User: The target is the competence protein TfoX from Pararhodobacter marinus: MASSAETVAFMREQLSGAGMVEAKRMFGEWGLYLDGKFIGVICDDTLYLKDLPGARAAFPEAETAPPYPGAKPALVASPLLDEPERLCRVARAVWDDLPVPRPKTPRKKP

The starting nanobody, numbered sequentially, is: QVQLQESGGGLVQPGGSLRLSCAASGRLFRIYPVSWFRQAPGKEREFVAVAEWGFGLRFYADSVQGRFTVSRDDAKNTVYLQMNSLKPEDTAVYYCAIDEVTRGGEFVTYWGQGTQVTVSS

Structure prediction before any mutation:
């Protein structure tokens, strides 16, 4: 069964202390964005976060698994859903290790 | 502003192959999933494929599964759509796209200009 809207809403609530959390349905799965960066996926009611150095340091006991066959292993973050403060720290650590998008604010052209 | 530019379209016979390119400014392909869509005359724009490199995320529409492959060249900041075993029903304008989240939490799609692919005898 694909991830339910209720499960996704709960995960967003548990992550809300980290910043602006948005989820977008992606071909039966959910992509997860924190403050404008793609940080994770929700597949089969399971929360996965990108396996980056900061997140690994913040959650060293994490299991890793591919979210679906053929994907790269990611941190299985669902065990932290009942520890939202720690979950948020791990999510911020993913964010900190990702590149900053280019500024979008338009300015008048010369 | 996000700028996307497709290239590599053309005329090809059934069974042939074509590789489309999507170039973007900056490091956008390392941050966001990149999608390919297509639009045939008189039809709505339809999903073809999406890829994200952090997770190795790859999804393809059923109509292209096994025939199309998404890849990238990090040195050129370019995403490719390799199209094999082309059929007349693949004839369309192909677009690459990136979704961004606004400060208000809404998704906005940025599209390239499109590149025409025609599969005909």
């Amino acid at each position: 069964m694909a991830s339910s809207a209720e499960t996704v809403a709960f995960m967003r609530e548990q992550l809300s202390g980290a910043g602006m959390v948005e989820a977008k349905r992606m071909f039966g799965e959910w992509g997860l964005y924190l403050d404008g960066k793609f940080i994770g996926v929700i597949c089969d009611d399971t929360l996965y976060l990108k396996d980056l150095p900061g997140a690994r340091a913040a959650f060293p006991e994490a299991e890793t698994a591919p979210p679906y066959p053929g994907a790269k292993p990611a941190l299985v973050a669902s065990p932290l859903l009942d520890e939202p403060e720690r979950l948020c720290r791990v999510a911020r650590a993913v964010w900190d290790d990702l590149p900053v998008p280019r500024p979008k604010t338009p300015r008048k052209k010369p | 502003q996000v700028q996307l530019q497709e290239s590599g379209g053309g005329l090809v016979q059934p069974g042939g192959s074509l590789r489309l390119s999507c170039a973007a400014s900056g490091r956008l392909f390392r941050i966001y999933p990149v999608s390919w869509f297509r639009q045939a005359p008189g039809k709505e724009r339809e999903f073809v494929a999406v890829a994200e490199w952090g997770f190795g995320l790859r999804f393809y529409a059923d109509s292209v599964q096994g025939r199309f492959t998404v890849s990238r060249d990090d040195a050129k900041n370019t995403v490719y759509l390799q199209m094999n075993s082309l059929k007349p029903e693949d004839t369309a304008v192909y677009y690459c796209a990136i979704d961004e989240v606004t400060r208000g939490g809404e998704f906005v799609t940025y599209w390239g200009q499109g590149t025409q692919v025609t599969v005909s005898s």

Where does it sit?

Advisor: It covers target strands bearing Lys24, Tyr33, Phe38 and Lys50, and loops bearing Phe27, Tyr68 and Pro99. Every structure and binding effect here is computed by a model, not measured. The starting design is our initial reference.

User: Is the effect of Leu57 to Ala with Arg58 to Gln positive, negative or null?

Advisor: Strongly negative, as predicted, with no reliable pose. In CDR2, Leu57 rests against target Tyr68, and Arg58 hydrogen-bonds to it through the backbone. Alanine may be too small to maintain that packing.

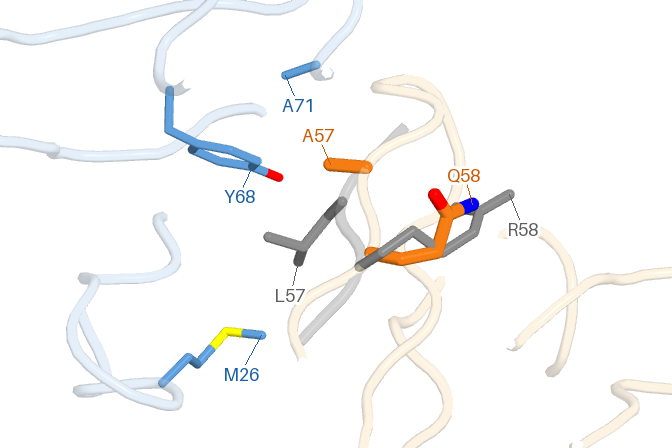
Leu57 to Ala and Arg58 to Gln near target Tyr68, with old side chains gray, new ones orange and target residues blue. Only one of the repeated predictions is pictured each time, with dashes for its possible hydrogen bonds; a bond that most other predictions lack is treated as absent in the text.

User: Do Leu57 to Asn and Asp99 to Phe push affinity up or down?

Advisor: Far down in the prediction, leaving the placement uncertain. Asparagine makes a greasy contact polar, and phenylalanine cannot replace the salt bridge from CDR3's Asp99 to target Lys24.

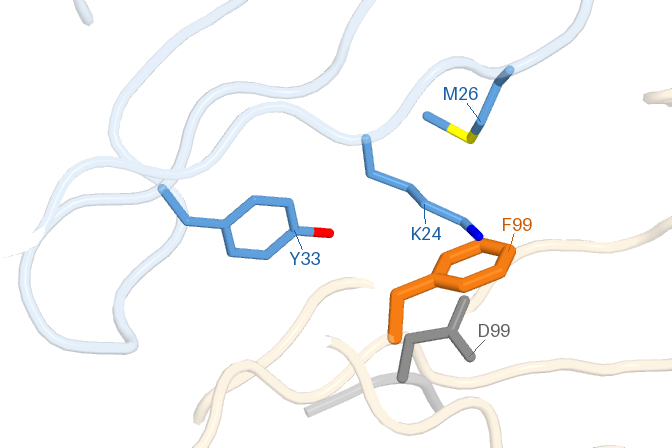
Asp99 to Phe near target Lys24, Met26 and Tyr33.

User: Would you expect Leu57 to Thr with Arg58 to Ser to help engagement?

Advisor: No, I expect them to hinder it badly, and no convincing complex emerges. Threonine offers target Tyr68 less nonpolar surface than leucine, though serine may contribute.

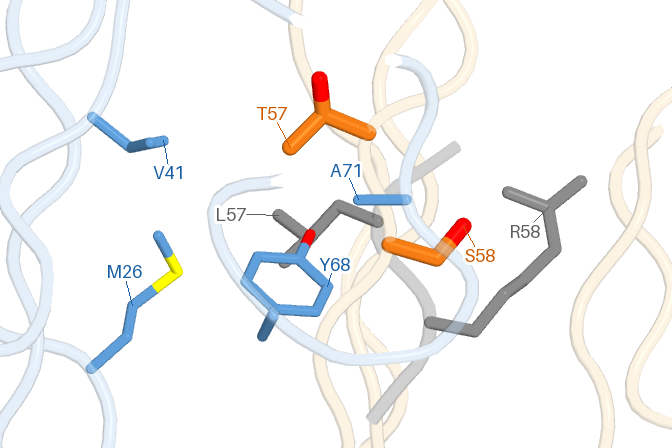
Leu57 to Thr and Arg58 to Ser near target Val41 and Tyr68.

User: I only have budget for improvements. Do Tyr32 to Leu, Phe55 to Asp and Glu100 to Tyr together qualify?

Advisor: They don't; predicted binding plunges, with no dependable pose. CDR2's Phe55 fills a pocket lined by target Phe38, Val41 and Leu49, probably a costly place for a charge. CDR1's Tyr32 hydrogen-bonds to target Gly36's backbone, which leucine's side chain cannot do. CDR3's Glu100 has no stable partner.

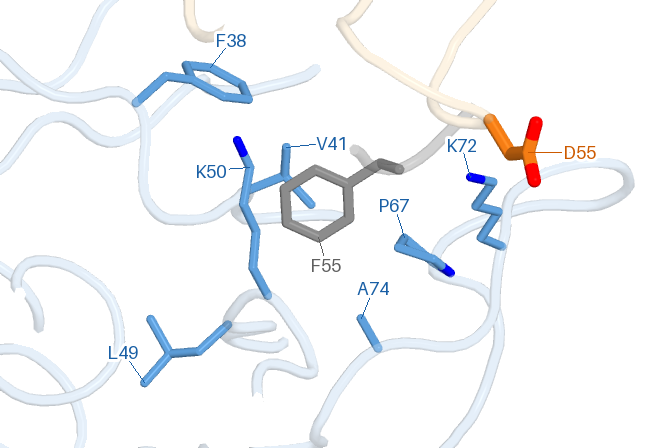
Phe55 to Asp, overlaid on the reference pose, among target Phe38, Val41 and Leu49.

User: With Glu52 to Asp and Phe107 to Tyr, does the binder hold on differently?

Advisor: Yes, it is predicted to lose hold badly, with no settled pose. CDR2's Glu52 pairs with target Lys50, which shorter aspartate may not reach. CDR3's Phe107 lies against target Glu22, Ala23, Lys24 and Tyr33, where a hydroxyl may not fit.

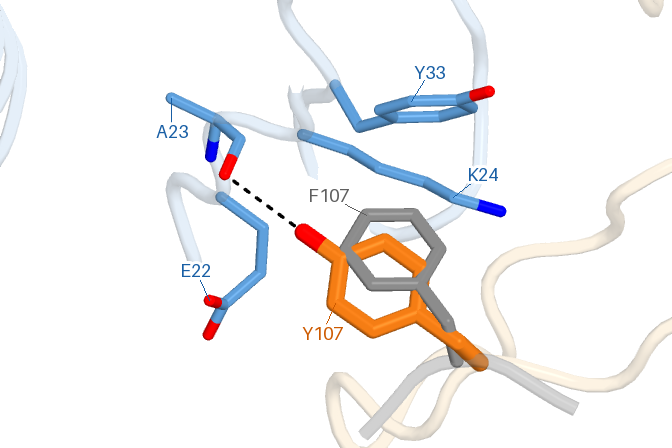
Phe107 to Tyr beside target Glu22, Lys24 and Tyr33.

User: Is Arg27 to Gln with Gly54 to Asp favourable?

Advisor: Yes, highly favourable by prediction, and this becomes the reference. In CDR2, Gly54 only grazes target Lys50, whereas Asp54 forms a salt bridge with it, plausibly complementing Glu52. In CDR1, Gln27 settles against target Pro99, which arginine hardly reaches. The binder's Ile31 also gains a backbone hydrogen bond to that lysine.

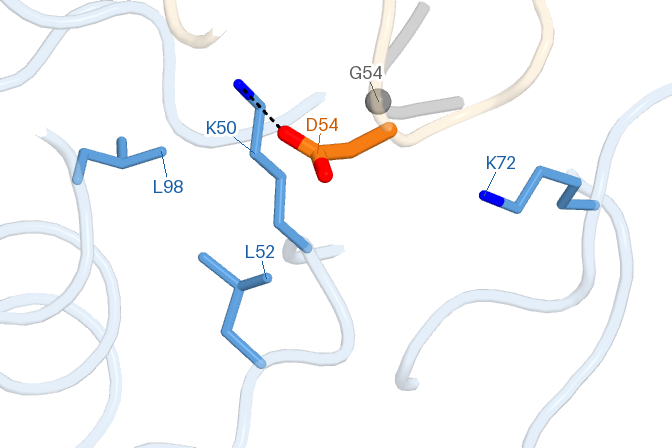
Gly54 to Asp near target Lys50 and Lys72.

User: What is the effect of Phe59 to Trp with Gly105 to Tyr?

Advisor: Negative, the model predicts. CDR2's residue 59 trades target Phe27 for Glu29 and Tyr68, while CDR3's Tyr105 packs against target Met20 and Glu22, which glycine just brushes. The added bulk may shift the binder, since Ile31 loses its new hydrogen bond.

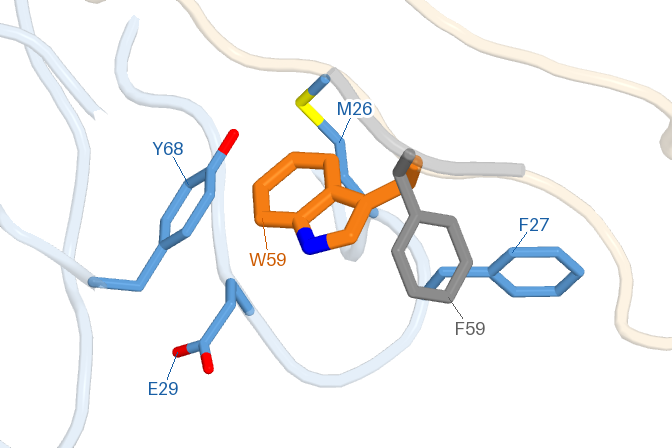
Phe59 to Trp near target Phe27, Glu29 and Tyr68.

User: Which way do Leu28 to Ala, Arg30 to Phe and Thr102 to Val push affinity?

Advisor: Sharply down, as modelled. CDR1's Leu28 and Arg30 lean on target Pro101 and Pro99 respectively, and neither replacement keeps its contact, probably loosening the loop. CDR3's residue 102 contributes little either way.

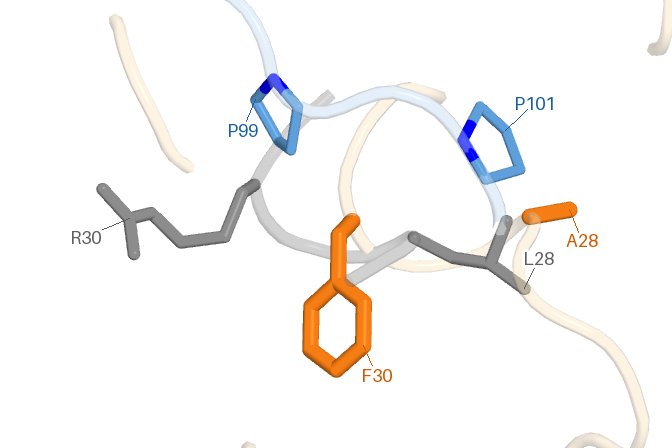
Arg30 to Phe and Leu28 to Ala near target Pro99 and Pro101.

User: Should Asp99 to Tyr with Phe107 to Ile help engagement?

Advisor: No, they are predicted to hinder it greatly. Tyr99 still touches target Lys24 but cannot form the salt bridge. Ile107 keeps only that lysine from the patch the flat ring covers.

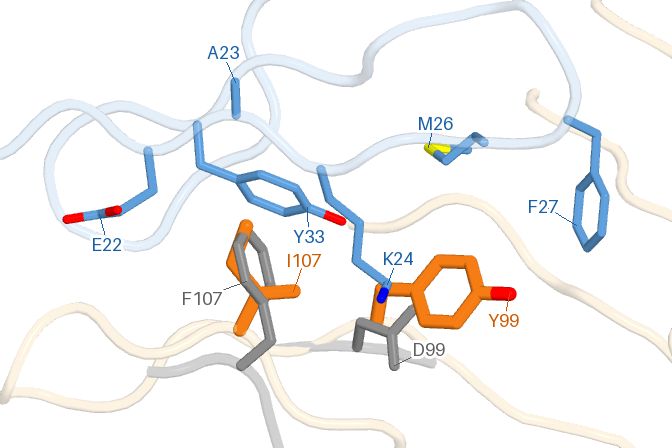
Phe107 to Ile and Asp99 to Tyr near target Lys24 and Tyr33.

User: Do Gln27 to Arg, Val101 to Lys and Phe107 to Tyr earn a place in my budget?

Advisor: They don't; computed binding collapses, and no pose is trustworthy. Arginine replaces the glutamine lying against target Pro99, and lysine puts a long, charged chain where CDR3's Val101 meets target Glu22 and Tyr33. Tyr107 again accompanies a lost pose, but never alone.

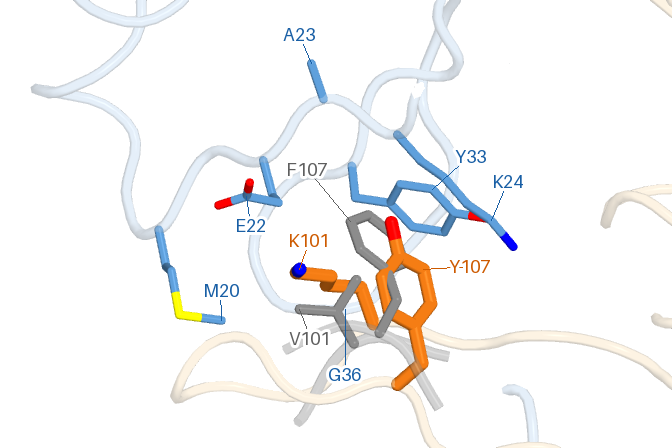
Val101 to Lys and Phe107 to Tyr near target Glu22 and Tyr33.

User: Do Leu28 to Phe, Leu57 to Ile and Val108 to Thr change its hold?

Advisor: Yes, it is predicted to hold better, making this the reference. Phe28 extends leucine's contact with target Pro101 to Arg102, and the binder's Gln27 gains a backbone hydrogen bond with that proline. Ile57 keeps target Tyr68 and adds Phe27, suggesting that a sizeable hydrophobic residue suits this aromatic patch. CDR3's residue 108 makes no lasting contact either way.

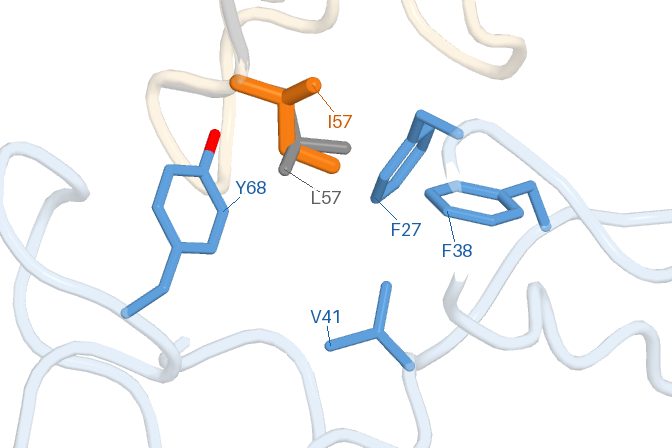
Leu57 to Ile near target Phe27 and Tyr68.

User: Is Glu100 to Met with Gly105 to Ser a favourable change?

Advisor: Yes, the prediction is favourable, and both enter the reference. Ser105 hydrogen-bonds to target Glu22, which glycine only skims, and the binder's Ile31 picks up target Leu98. Met100 gives up a salt bridge that Glu100 has by now formed with target Arg102 and finds no steady partner, so contacts don't explain its role.

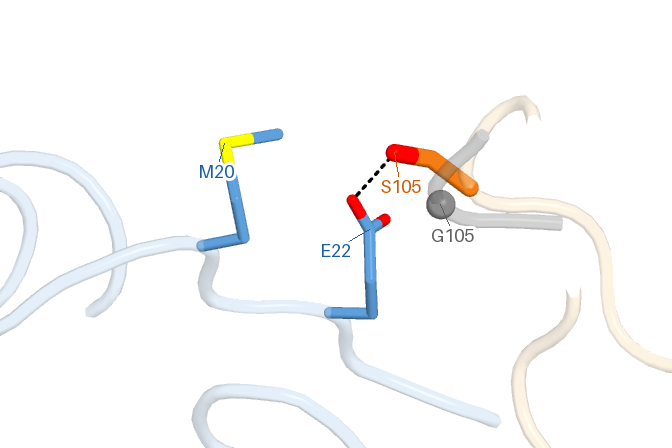
Gly105 to Ser near target Met20 and Glu22.

User: Is Val50 to Gln with Phe55 to Tyr positive, negative or null?

Advisor: Very negative in the model. CDR2's Gln50 keeps valine's contact with target Phe27 and adds a hydrogen bond to its backbone. But Tyr55 leaves target Phe38, Val41 and Leu49, bonding to target Asp51's backbone instead. The pocket seems not to accommodate the hydroxyl.

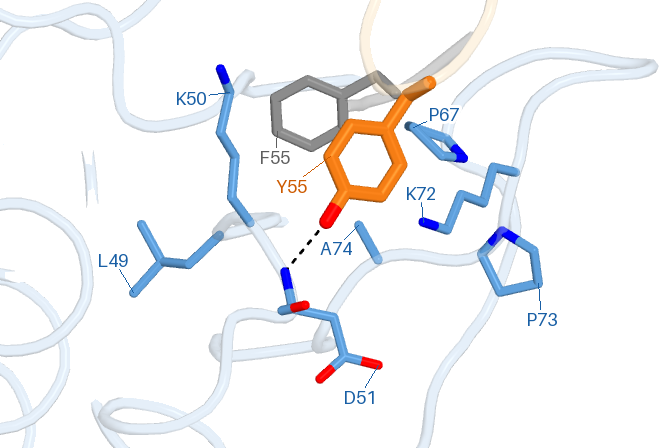
Phe55 to Tyr near target Leu49, Lys50 and Asp51.

User: Does affinity go up or down with Gln27 to Arg, Phe28 to Leu and Asp54 to Gly?

Advisor: Predicted affinity goes far down. These reversions remove residue 54's salt bridge to target Lys50 and residue 27's backbone bond to target Pro101, though Leu28 still touches that proline. This supports the earlier mutations as a group.

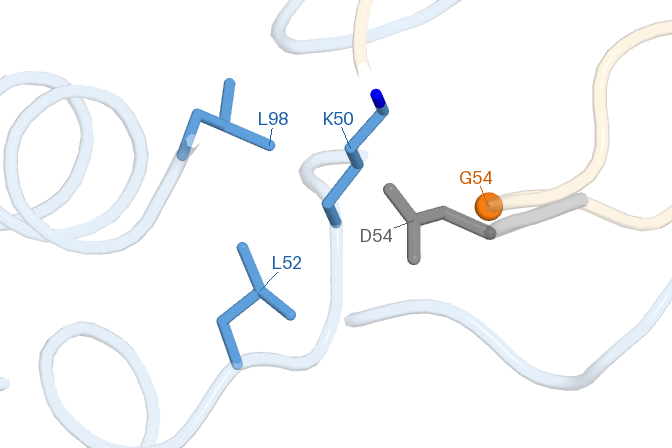
Asp54 to Gly near target Lys50 and Leu52.

User: Would Ile31 to Glu with Arg58 to Ala help it engage?

Advisor: No, modelled engagement suffers heavily. CDR1's Ile31 nestles among target Lys37, Leu98, Pro99 and Pro101, while glutamate keeps only Pro99, probably because its charge suits this largely nonpolar spot poorly. Ala58 retains the bond to target Tyr68, which needs only backbone.

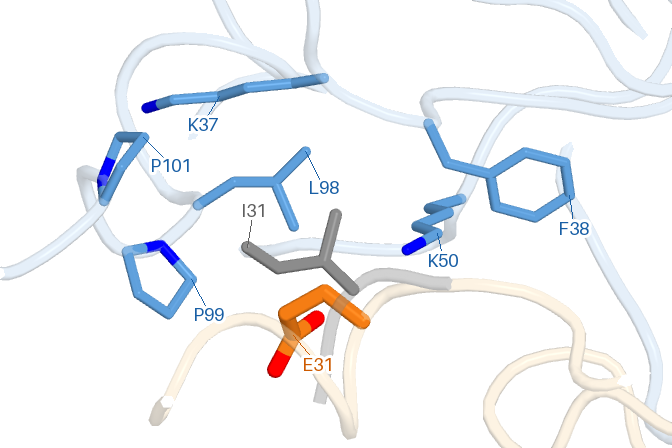
Ile31 to Glu near target Lys37, Leu98 and Pro99.

User: Are Ile31 to Phe, Asp54 to Tyr and Ser105 to Lys worth my budget?

Advisor: They aren't; predicted binding drops steeply. Phe31 also keeps only target Pro99, so shape seems to matter as well as greasiness. Tyr54 swaps the salt bridge with target Lys50 for a bond to Asp51's backbone. Lys105 loses the hydrogen bond to target Glu22 and scarcely meets it, despite their opposite charges.

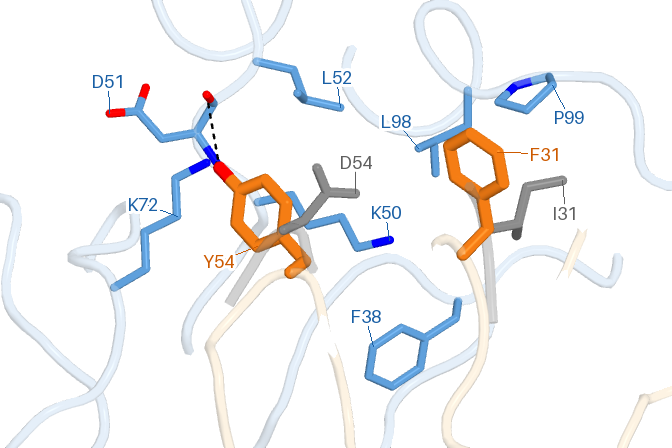
Ile31 to Phe and Asp54 to Tyr near target Lys50 and Pro99.

User: Does it hold differently with Arg30 to Ile, Tyr32 to Ile and Phe55 to Asp?

Advisor: Yes, its predicted hold is far weaker, with no credible pose. The mutations replace the arginine against target Pro99, remove the tyrosine spanning target Tyr33, Gly36, Lys37 and Phe38, and again put a charge at the hydrophobic pocket.

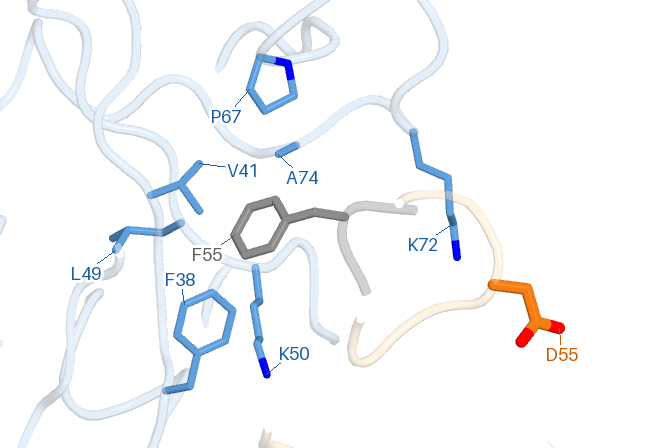
Phe55 to Asp, superimposed on the reference pose, near target Phe38, Val41 and Leu49.

User: Are Ile31 to Phe, Phe55 to Trp and Gly56 to Gln favourable?

Advisor: No, they are computed to be very unfavourable. Trp55 keeps much of the pocket but loses target Phe38 and Tyr48, and CDR2's Gln56, like glycine, only skirts the target. Phe31 again retains just target Pro99, so tryptophan's own cost is unclear.

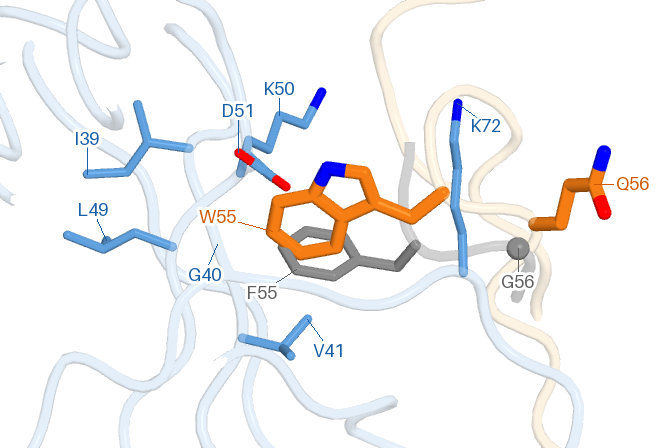
Phe55 to Trp and Gly56 to Gln near target Val41, Leu49 and Lys72.

User: What is the effect of Tyr32 to Ile with Phe107 to Ile?

Advisor: Markedly negative, by prediction. Ile32 loses all of tyrosine's steady contacts, including the bond to target Gly36. Ile107 keeps target Glu22 and Lys24 but loses Ala23 and Tyr33. Isoleucine probably lacks the rings' reach.

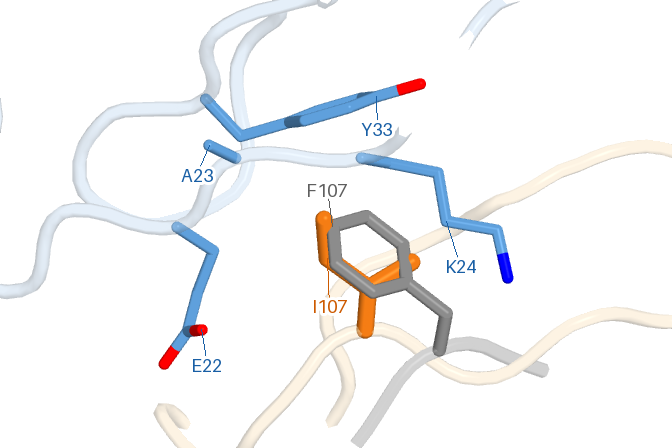
Phe107 to Ile near target Glu22, Ala23, Lys24 and Tyr33.

User: Which design is best overall?

Advisor: The reference carrying Gln27, Phe28, Asp54, Ile57, Met100, Ser105 and Thr108 has a confidently modelled interface and is predicted to bind far better than the start. Its sequence is: QVQLQESGGGLVQPGGSLRLSCAASGQFFRIYPVSWFRQAPGKEREFVAVAEWDFGIRFYADSVQGRFTVSRDDAKNTVYLQMNSLKPEDTAVYYCAIDMVTRGSEFTTYWGQGTQVTVSS

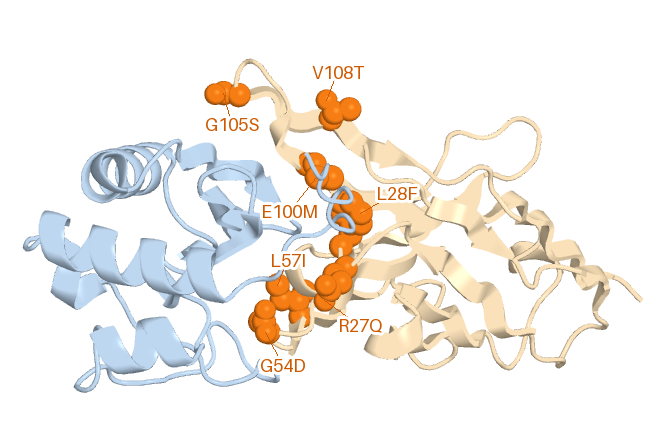
The final complex, with the target pale blue, the binder pale orange and side chains differing from the start as orange spheres.

User: What does this target want from a binder?

Advisor: The predictions favour a closely fitted hydrophobic core: Phe55 in the target's Phe38, Val41 and Leu49 pocket, Ile31 against target Leu98 and Pro99, and Ile57 and Phe59 against target Phe27 and Tyr68. They favour aromatic rings at binder positions 32 and 107, flanking target Tyr33, with Gln27, Phe28 and Arg30 along the target's prolines.

Around that core, they favour acids facing the target's lysines, Glu52 and Asp54 for Lys50 and Asp99 for Lys24, and a small hydrogen-bond donor, Ser105, for target Glu22.

They argue against charge or extra bulk at binder positions 31 and 55, hydroxyls on the rings at 55 and 107, small or polar residues at 57, and removing those acids. Every design combines mutations, so each preference remains an inference.